Designing a minibinder against an Rrf2 family transcriptional regulator

The target is an Rrf2 family transcriptional regulator from the Patescibacteria group, possibly a single domain of the full protein. Its site combines the N-terminal loop with the faces of several helices, mainly toward the C-terminal end. The binder has 69 residues and four helices, with a long loop after the first.

Target sequence: MSSLFRVSRRCHDGLVFLGLLAERYGSGAFLTVPQAASSSLSGAGYLEQIVGPLREAGMVEARRGPGGGYRLTRDPRTITIGEIVRLLEGPTALVECQAREGCPQKRGCGSRKMWNTLQGRINETLGTMTLAEIA

Starting binder: SILRKLLALFSRNPEEDEEDPTGGGFDRMFENDPELEEMLREAGEENESMRRIYEAFLEAKREYEELRQ

Predicted complex (target, then binder):
């Protein structure tokens, strides 16, 4: 199956992680470190690469000690997928075709225009699509 | 869940970049990828944001087919 975007593994796994936190938000429960590590996230060091930017942005909080772990700081109805992608990929993450020198699609000018239009409309939609909506 | 369907749209597979010298996963996507189209259609029935993505995909596909004529 073809894909509509290319995102890093960090962004993909970060969305999985945030979905797990969103499921627990209503209860106030923390997602424990073992639970986070077992959810297709690899190793504690890799988990920090995902969580670090989210904590820095104030989206996720961490608690040390027994019964600690991670949880959202905001209602997932207020967190958009576009916001998450920007935090984890950087400002230009969804514009992969145009970022490369010597774009391999230069002969298909009409196809590139359609791709850019599709990407723009998807980006607009992600900017209003909430974490609560998809978790 | 909608999350699983959204994640399926994101590719981390560098091998797809190598399959077509024109870089044109577009052509394959618009010409012959019924799995993608059906997944988008199903997601769009469950979720308004996914419906907008499906509609954007269909519009792009229509334009692609017109350019080929």
């Amino acid at each position: 199956m073809s894909s509509l975007f290319r995102v890093s593994r960090r962004c993909h796994d970060g969305l999985v992680f945030l979905g797990l936190l969103a499921e627990r938000y209503g209860s106030g429960a923390f997602l424990t470190v073992p639970q986070a590590a077992s959810s297709s996230l690899s190793g504690a060091g890799y988990l920090e690469q995902i969580v670090g930017p989210l904590r820095e942005a104030g989206m996720v909080e961490a608690r040390r000690g027994p019964g600690g772990g991670y949880r959202l700081t905001r209602d997932p109805r207020t967190i958009t997928i576009g916001e998450i992608v920007r935090l984890l990929e950087g400002p230009t993450a969804l514009v992969e075709c145009q970022a490369r020198e010597g774009c391999p699609q230069k002969r298909g000018c009409g196809s590139r225009k359609m791709w850019n239009t599709l990407q723009g409309r998807i980006n607009e939609t992600l900017g209003t699509m909430t974490l609560a909506e998809i978790a | 869940s909608i999350l699983r369907k959204l994640l399926a749209l994101f590719s981390r597979n560098p091998e797809e970049d190598e399959e077509d010298p024109t870089g044109g996963g577009f052509d394959r996507m618009f010409e012959n990828d019924p799995e993608l189209e059906e997944m988008l259609r199903e997601a769009g029935e469950e979720n308004e944001s996914m419906r907008r993505i499906y509609e954007a995909f269909l519009e792009a596909k229509r334009e692609y087919e017109e350019l080929r004529q």

All structures and outcomes here come from computer predictions assessed at the interface, not from measurements. Each variant is made from the best design so far, called the reference, and compared with it. Substitutions are always in the binder.

1. What would you expect from R52E and Y64W together? Result: Expect roughly unchanged binding, so the starting design remains the reference. In helix 4, Glu52 rests against the target's Thr125 as arginine does and adds a hydrogen bond to it. Trp64 takes over tyrosine's contact with the target's Met114. Both positions keep their partners, which may explain why so little changes.

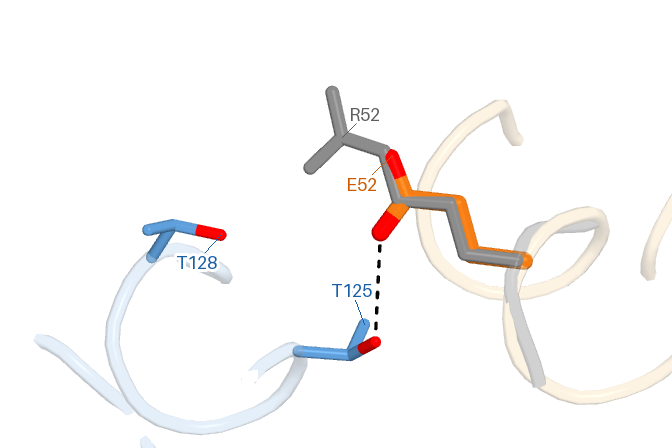
R52E near target Thr125 and Thr128, with the old side chain in gray, the new in orange and target residues in blue. Here and below, any dashes link polar atoms that lie close in one sampled model; the discussion ignores those that don't recur across predictions.

2. Will the target be bound less tightly after L9R and Y64F? Result: Yes, far less tightly by prediction, and no reliable complex emerges. In the reference, Leu9 of helix 1 lies against the target's Leu4 and forms backbone hydrogen bonds with Leu4 and Phe5. A charged arginine seems a poor fit there, although the binder also loses a hydroxyl at position 64, beside the target's Met114.

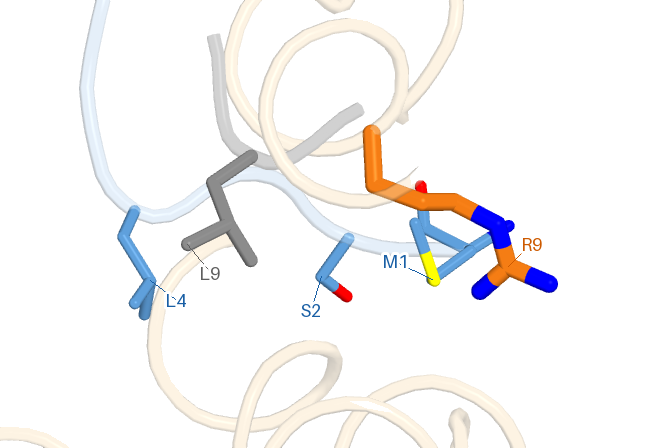
L9R near target Met1, Ser2 and Leu4, with the variant overlaid on the earlier design's pose.

3. Do L6Q and L9F impair binding? Result: Yes, predicted binding is severely impaired, and the binder's placement is uncertain. Both residues sit in helix 1, where Leu6 normally meets the target's Ile81 and Leu9 its Leu4. Glutamine brings a polar group to a greasy contact and phenylalanine adds bulk, so either could be responsible.

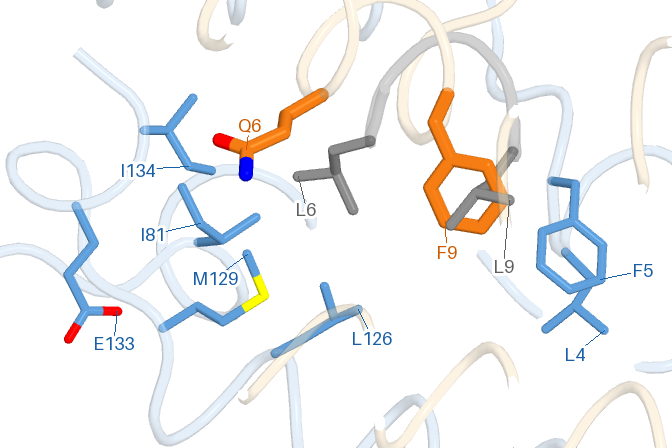
L6Q and L9F, with target residues including Leu4, Phe5 and Ile81.

4. Briefly: E35T, A56M and A60W, and binding? Result: They greatly impair it in the prediction, leaving no dependable pose. In the reference, Glu35 of helix 3 touches the target's Met1, while Ala56 and Ala60 of helix 4 face its Arg121 and Leu118. Alanine lets helices approach closely, so the larger side chains may simply lack room.

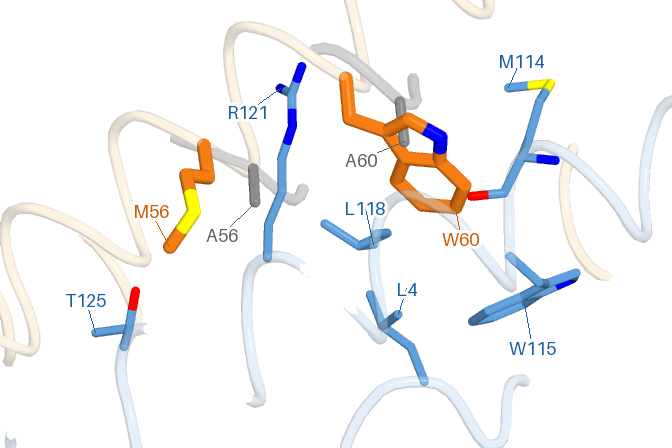
A56M and A60W, with target residues including Met114, Leu118 and Arg121.

5. Up, down, or flat: binding after L7Y, E35R and R52L? Result: Sharply down, as modelled, with no trustworthy arrangement of the chains. The reference's Leu7, in helix 1, nestles against the target's His12 and Leu15, where tyrosine may be too large. Charge also changes opposite the target's Met1 and Thr125, so the cause remains open.

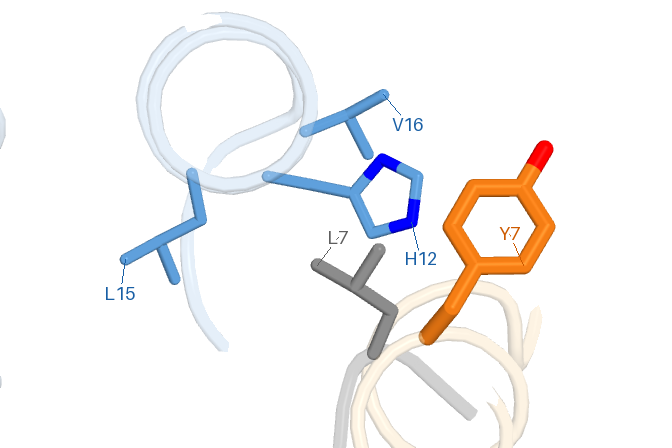
L7Y beside target His12, Leu15 and Val16.

6. What would you expect if I2M and R52N were applied? Result: Expect about the same binding, and the reference stays. Met2, at the start of helix 1, preserves isoleucine's hydrophobic contact with the target's Ile134. The shorter Asn52 only grazes the target's Arg121 and Thr125, suggesting that this design can tolerate a looser contact there.

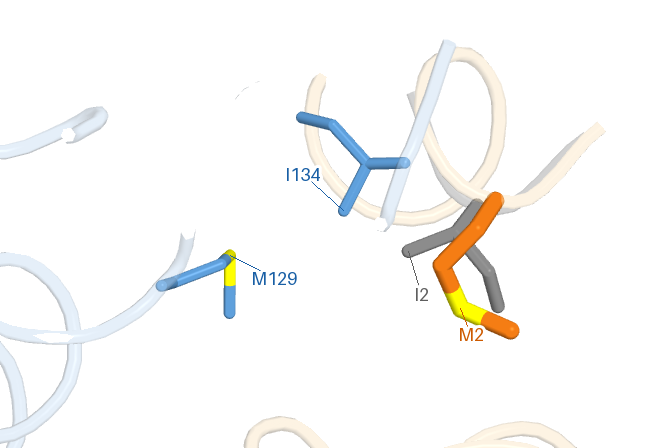
I2M near target Met129 and Ile134.

7. Will the target be bound less tightly after F10L, T22I and M29Q? Result: No, about equally tightly in the model, so none is kept. In the long loop, Leu10 retains the target's Phe5 and Val7 and gains a backbone hydrogen bond to Val7, but loses Leu15, which the binder's Leu3 now reaches. Position 22 has no lasting contact either way. In helix 2, Gln29 keeps the target's Trp115 but gives up Ser2 and Leu4. Gains and losses may balance.

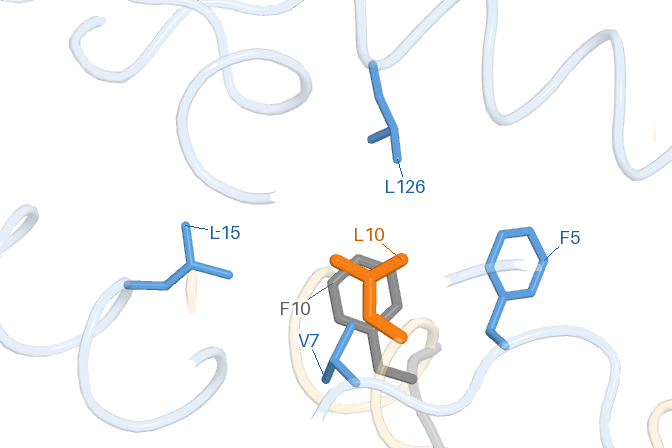
F10L among target Phe5, Val7, Leu15 and Leu126.

8. Do N13G, D17P and Y64W impair binding? Result: No, they improve predicted binding, and this variant becomes the reference. In the loop, Asp17's salt bridge to the target's Arg6 gives way to Pro17 lying against its Arg112 and Trp115. Gly13 brushes the target's Phe5 and Arg6, where asparagine had no steady contact, and Trp64 stays on its Met114. The pose shifts, bringing the binder's Leu3 onto the target's Leu15 while Leu9 loses its contacts. Since Y64W brought no net gain in variant 1, a reshaped loop is a plausible explanation.

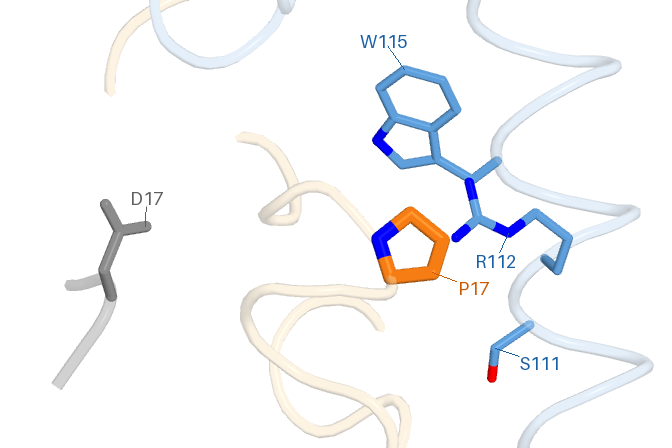
D17P near target Ser111, Arg112 and Trp115, with the old binder overlaid on the new pose.

9. Briefly: M50F and R52Q, and binding? Result: They are predicted to impair it. In helix 4, Phe50 meets the target's Met129 just as methionine does. Arg52 in the current reference both rests on the target's Thr125 and hydrogen-bonds to Thr128, whereas Gln52 only hydrogen-bonds to Thr125. Arginine's reach may matter more in this pose, though the binder's Leu3 also leaves the target's Leu15.

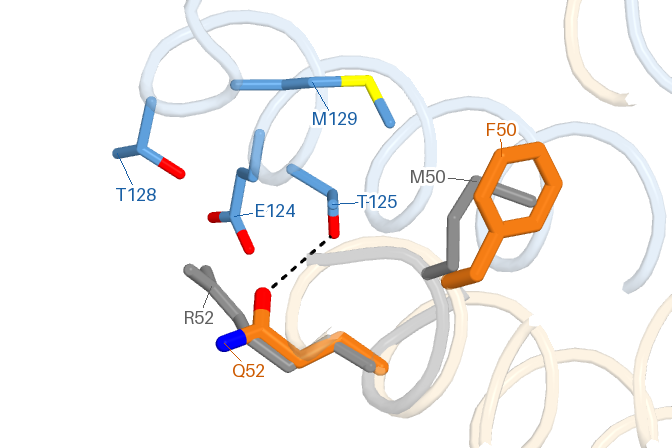
M50F and R52Q near target Glu124, Thr125, Thr128 and Met129.

10. Up, down, or flat: binding after R52Y and E63G? Result: Down, according to the prediction. Tyr52 still lies on the target's Thr125 but lacks the hydrogen bond to Thr128. Further along helix 4, Gly63 scarcely reaches the target's Met114, against which glutamate packs. Glycine also tends to destabilize helices, so both substitutions may contribute.

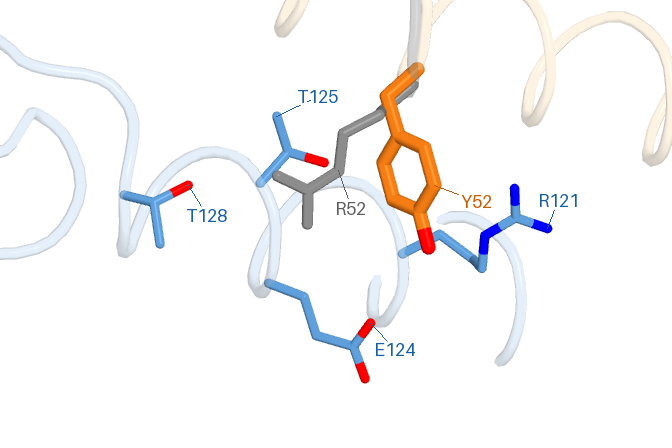
R52Y near target Arg121, Glu124, Thr125 and Thr128.

11. What would you expect from I2M with D20P? Result: Expect stronger binding, and this variant becomes the reference. Met2 keeps the contact with the target's Ile134. In the loop, Asp20 has no steady partner, but Pro20 settles against the target's Trp115. The pose shifts, and the binder's Leu9 and Ser11 gain backbone hydrogen bonds to the target's Leu4 and Val7. Proline stiffens loops and sits well on aromatic rings, making it the likelier contributor, since I2M gave no net gain in variant 6.

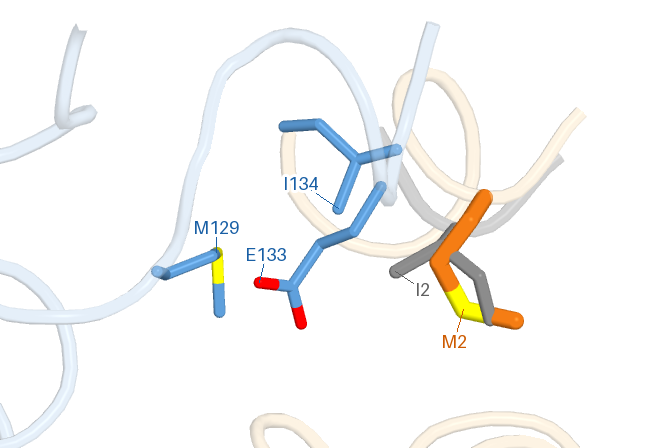
I2M near target Met129, Glu133 and Ile134.

12. Will the target be bound less tightly after R12D and M39L? Result: No, more tightly by prediction, and both are carried into a new reference. The loop's Arg12 leans on the target's His12, while Asp12 only skims Val7 and His12. In helix 3, Leu39 preserves methionine's contact with the target's Met1. The binder's Glu35 and Trp64 also gain contacts, with the target's Met1 and Ser111 respectively. Aspartate might suit the arginine-rich start of the target, but no new salt bridge appears, and the contacts do not clearly explain the gain.

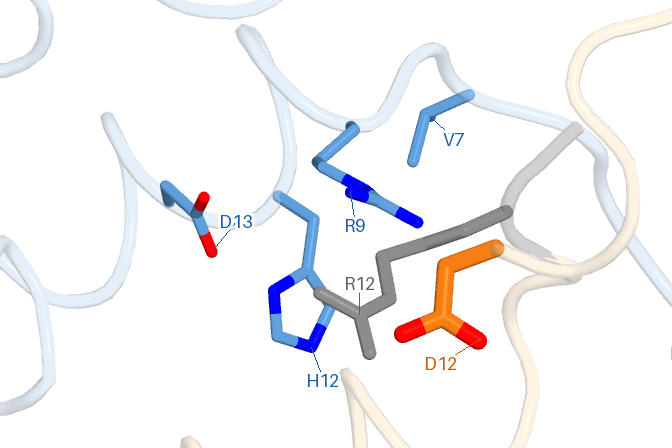
R12D near target Val7, Arg9, His12 and Asp13.

13. Do L6F, F26K and R52E impair binding? Result: Yes, modelled binding is badly impaired. Phe6 extends leucine's contacts with the target's Ile81 and Met129 to Leu15 and Leu126. In helix 2, however, Phe26 spans the target's Ser111, Met114 and Trp115, and Lys26 retains only Trp115. Glu52 loses the bond to the target's Thr128 and hardly reaches Thr125. Losing an aromatic ring from a largely hydrophobic patch may outweigh any added packing.

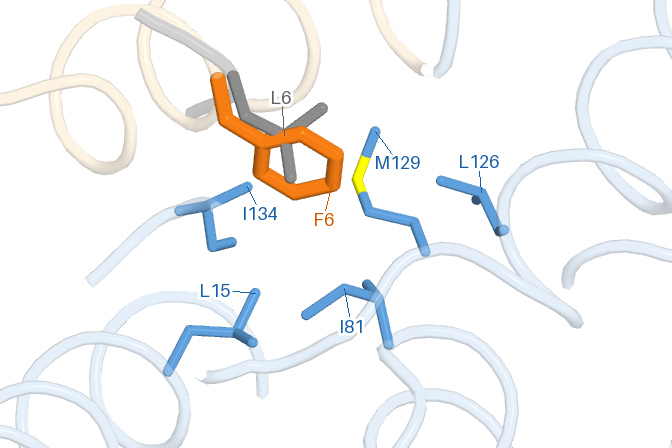
L6F among target Leu15, Ile81, Leu126, Met129 and Ile134.

14. Briefly: D12R, F26K and M29F, and binding? Result: They impair it heavily in the prediction. Arg12 returns to the target's His12, while Lys26 makes no lasting contact at all. Phe29 keeps methionine's partners on the target, Ser2, Leu4 and Trp115, and adds Leu118. Yet the binder's Leu36 and Phe57 both lose that Leu4, so the new ring may disturb its neighbors.

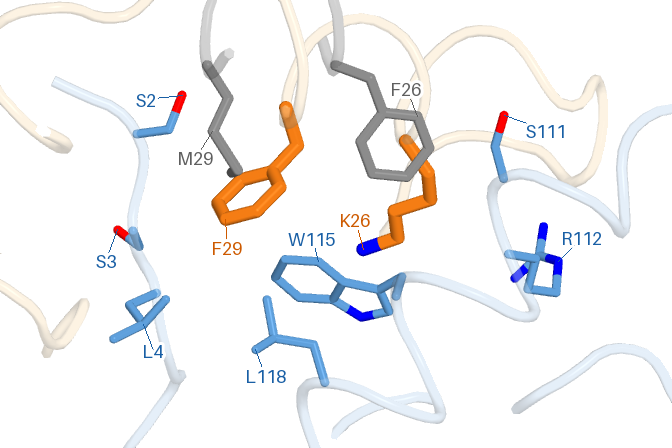
F26K and M29F, with target residues including Leu4, Ser111, Trp115 and Leu118.

15. Up, down, or flat: binding after M29F and E63M? Result: Far down, as computed. Phe29 again meets the target's Ser2, Leu4 and Trp115, and Met63 meets its Met114 as glutamate does. The binder's Glu18 loses the target's Arg6, but the contacts hardly account for so large a drop. A rigid ring may fit position 29 less well than a flexible chain.

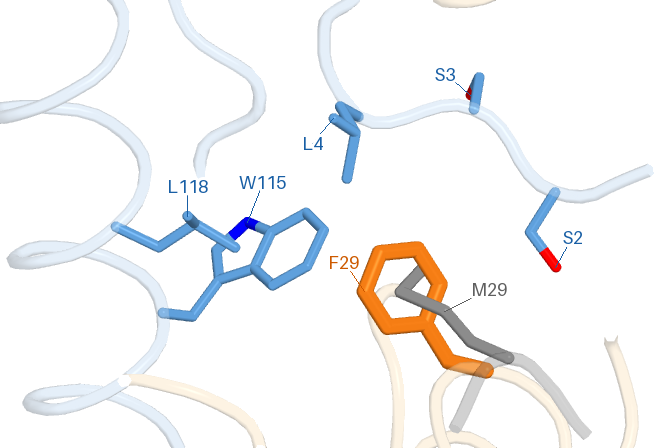
M29F near target Ser2, Ser3, Leu4, Trp115 and Leu118.

16. What would you expect from L6F, F26K and M29F combined? Result: Expect much weaker binding. Phe6 adds the target's Leu126 and Ile134 to its partners, and Phe29 keeps those of methionine. Lys26 has no steady hold on the target, and the binder's Pro20 and Pro21 both leave its Trp115. Again, wider contact in helix 1 does not seem to make up for losses around that tryptophan.

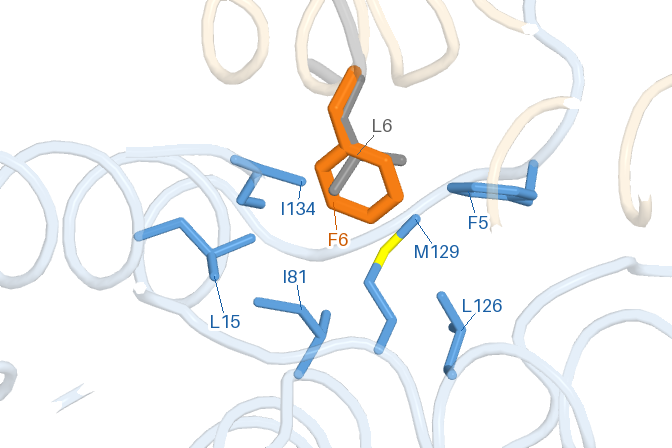
L6F, with target residues including Ile81, Leu126, Met129 and Ile134.

17. Will the target be bound less tightly after F26K and R52E? Result: Yes, far less tightly in the model. Lys26 keeps only the target's Trp115, which the binder's Pro20 loses, and Glu52 just brushes the target's Arg121 and Thr125. F26K is the stronger suspect, as every variant carrying it falls steeply and R52E is tolerated in variant 1. That earlier design lacks Arg52's bond to the target's Thr128, however, so R52E may cost more here.

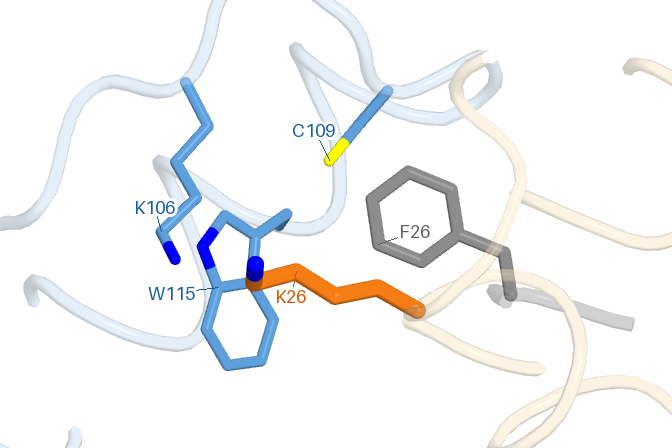
F26K near target Lys106, Cys109 and Trp115, with the old binder overlaid on the new pose.

18. Do L3I, S11L and E63Q impair binding? Result: Yes, predicted binding is greatly impaired. In helix 1, Ile3 keeps leucine's packing and backbone hydrogen bond with the target's Ile134 but loses Leu15. Leu11 lies against the target's Arg6 and lacks the backbone hydrogen bonds that Ser11 makes to Phe5 and Val7. Gln63 stays on the target's Met114. Disrupted backbone pairing in the loop is a plausible cause, though it is not tested alone.

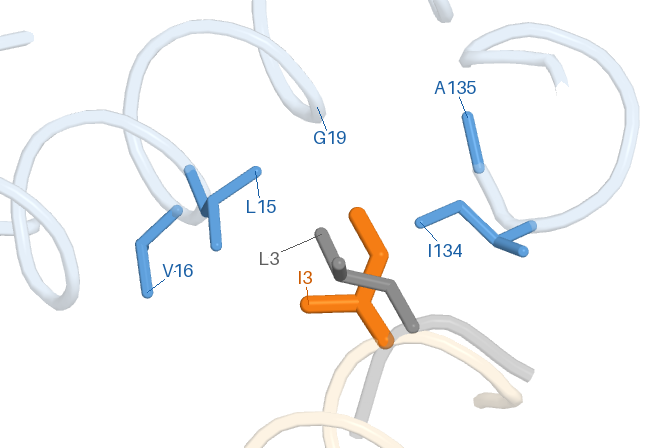
L3I, with target residues including Leu15, Val16 and Ile134.

The best design overall is variant 12, which carries I2M, R12D, N13G, D17P, D20P, M39L and Y64W. It is predicted to bind far better than the starting design, with a confidently modelled interface.

Final binder: SMLRKLLALFSDGPEEPEEPPTGGGFDRMFENDPELEELLREAGEENESMRRIYEAFLEAKREWEELRQ

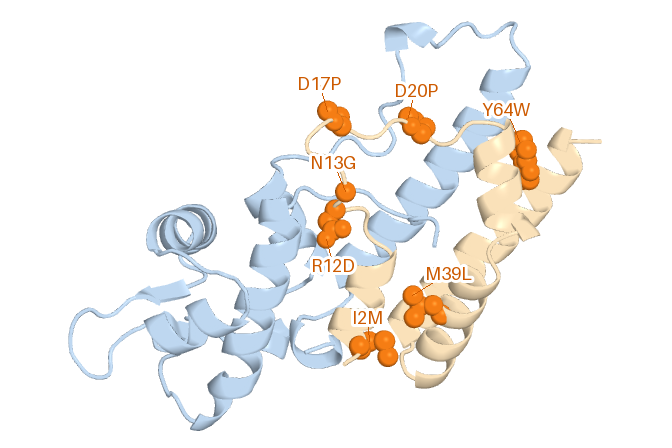
The final complex, with the target in pale blue, the binder in pale orange and side chains that differ from the start as orange spheres.

What does this target want from a binder? The predictions favor aliphatic side chains in helix 1, with Met2, Leu3, Leu6 and Leu7 covering the target's His12, Leu15, Ile81, Met129 and Ile134. They favor Leu9 and Ser11, whose backbones pair with the target's N-terminal loop, and phenylalanine or leucine between them. Around the target's Met114 and Trp115, they favor the aromatic Phe26, a flexible residue at 29 and loop prolines, with Pro20 and Pro21 on the tryptophan in the final pose. The binder's Leu36, Leu39 and Leu40 supply hydrophobic cover for the target's Met1 and Leu4.

Along helix 4, the predictions favor small residues at 56 and 60, Glu63 and Trp64 against the target's Met114, and Arg52 reaching its Thr128. Polar partners complete this edge, with the binder's Asn47 and Ser49 bonding to the target's Glu133, and Glu59 to its Arg121. The clearest things to avoid are lysine at 26 and phenylalanine at 29, followed by bulkier or polar replacements for leucines 6, 7 and 9 and large side chains at 56 and 60. Because every variant combines substitutions, these preferences are inferences from the pattern of predictions.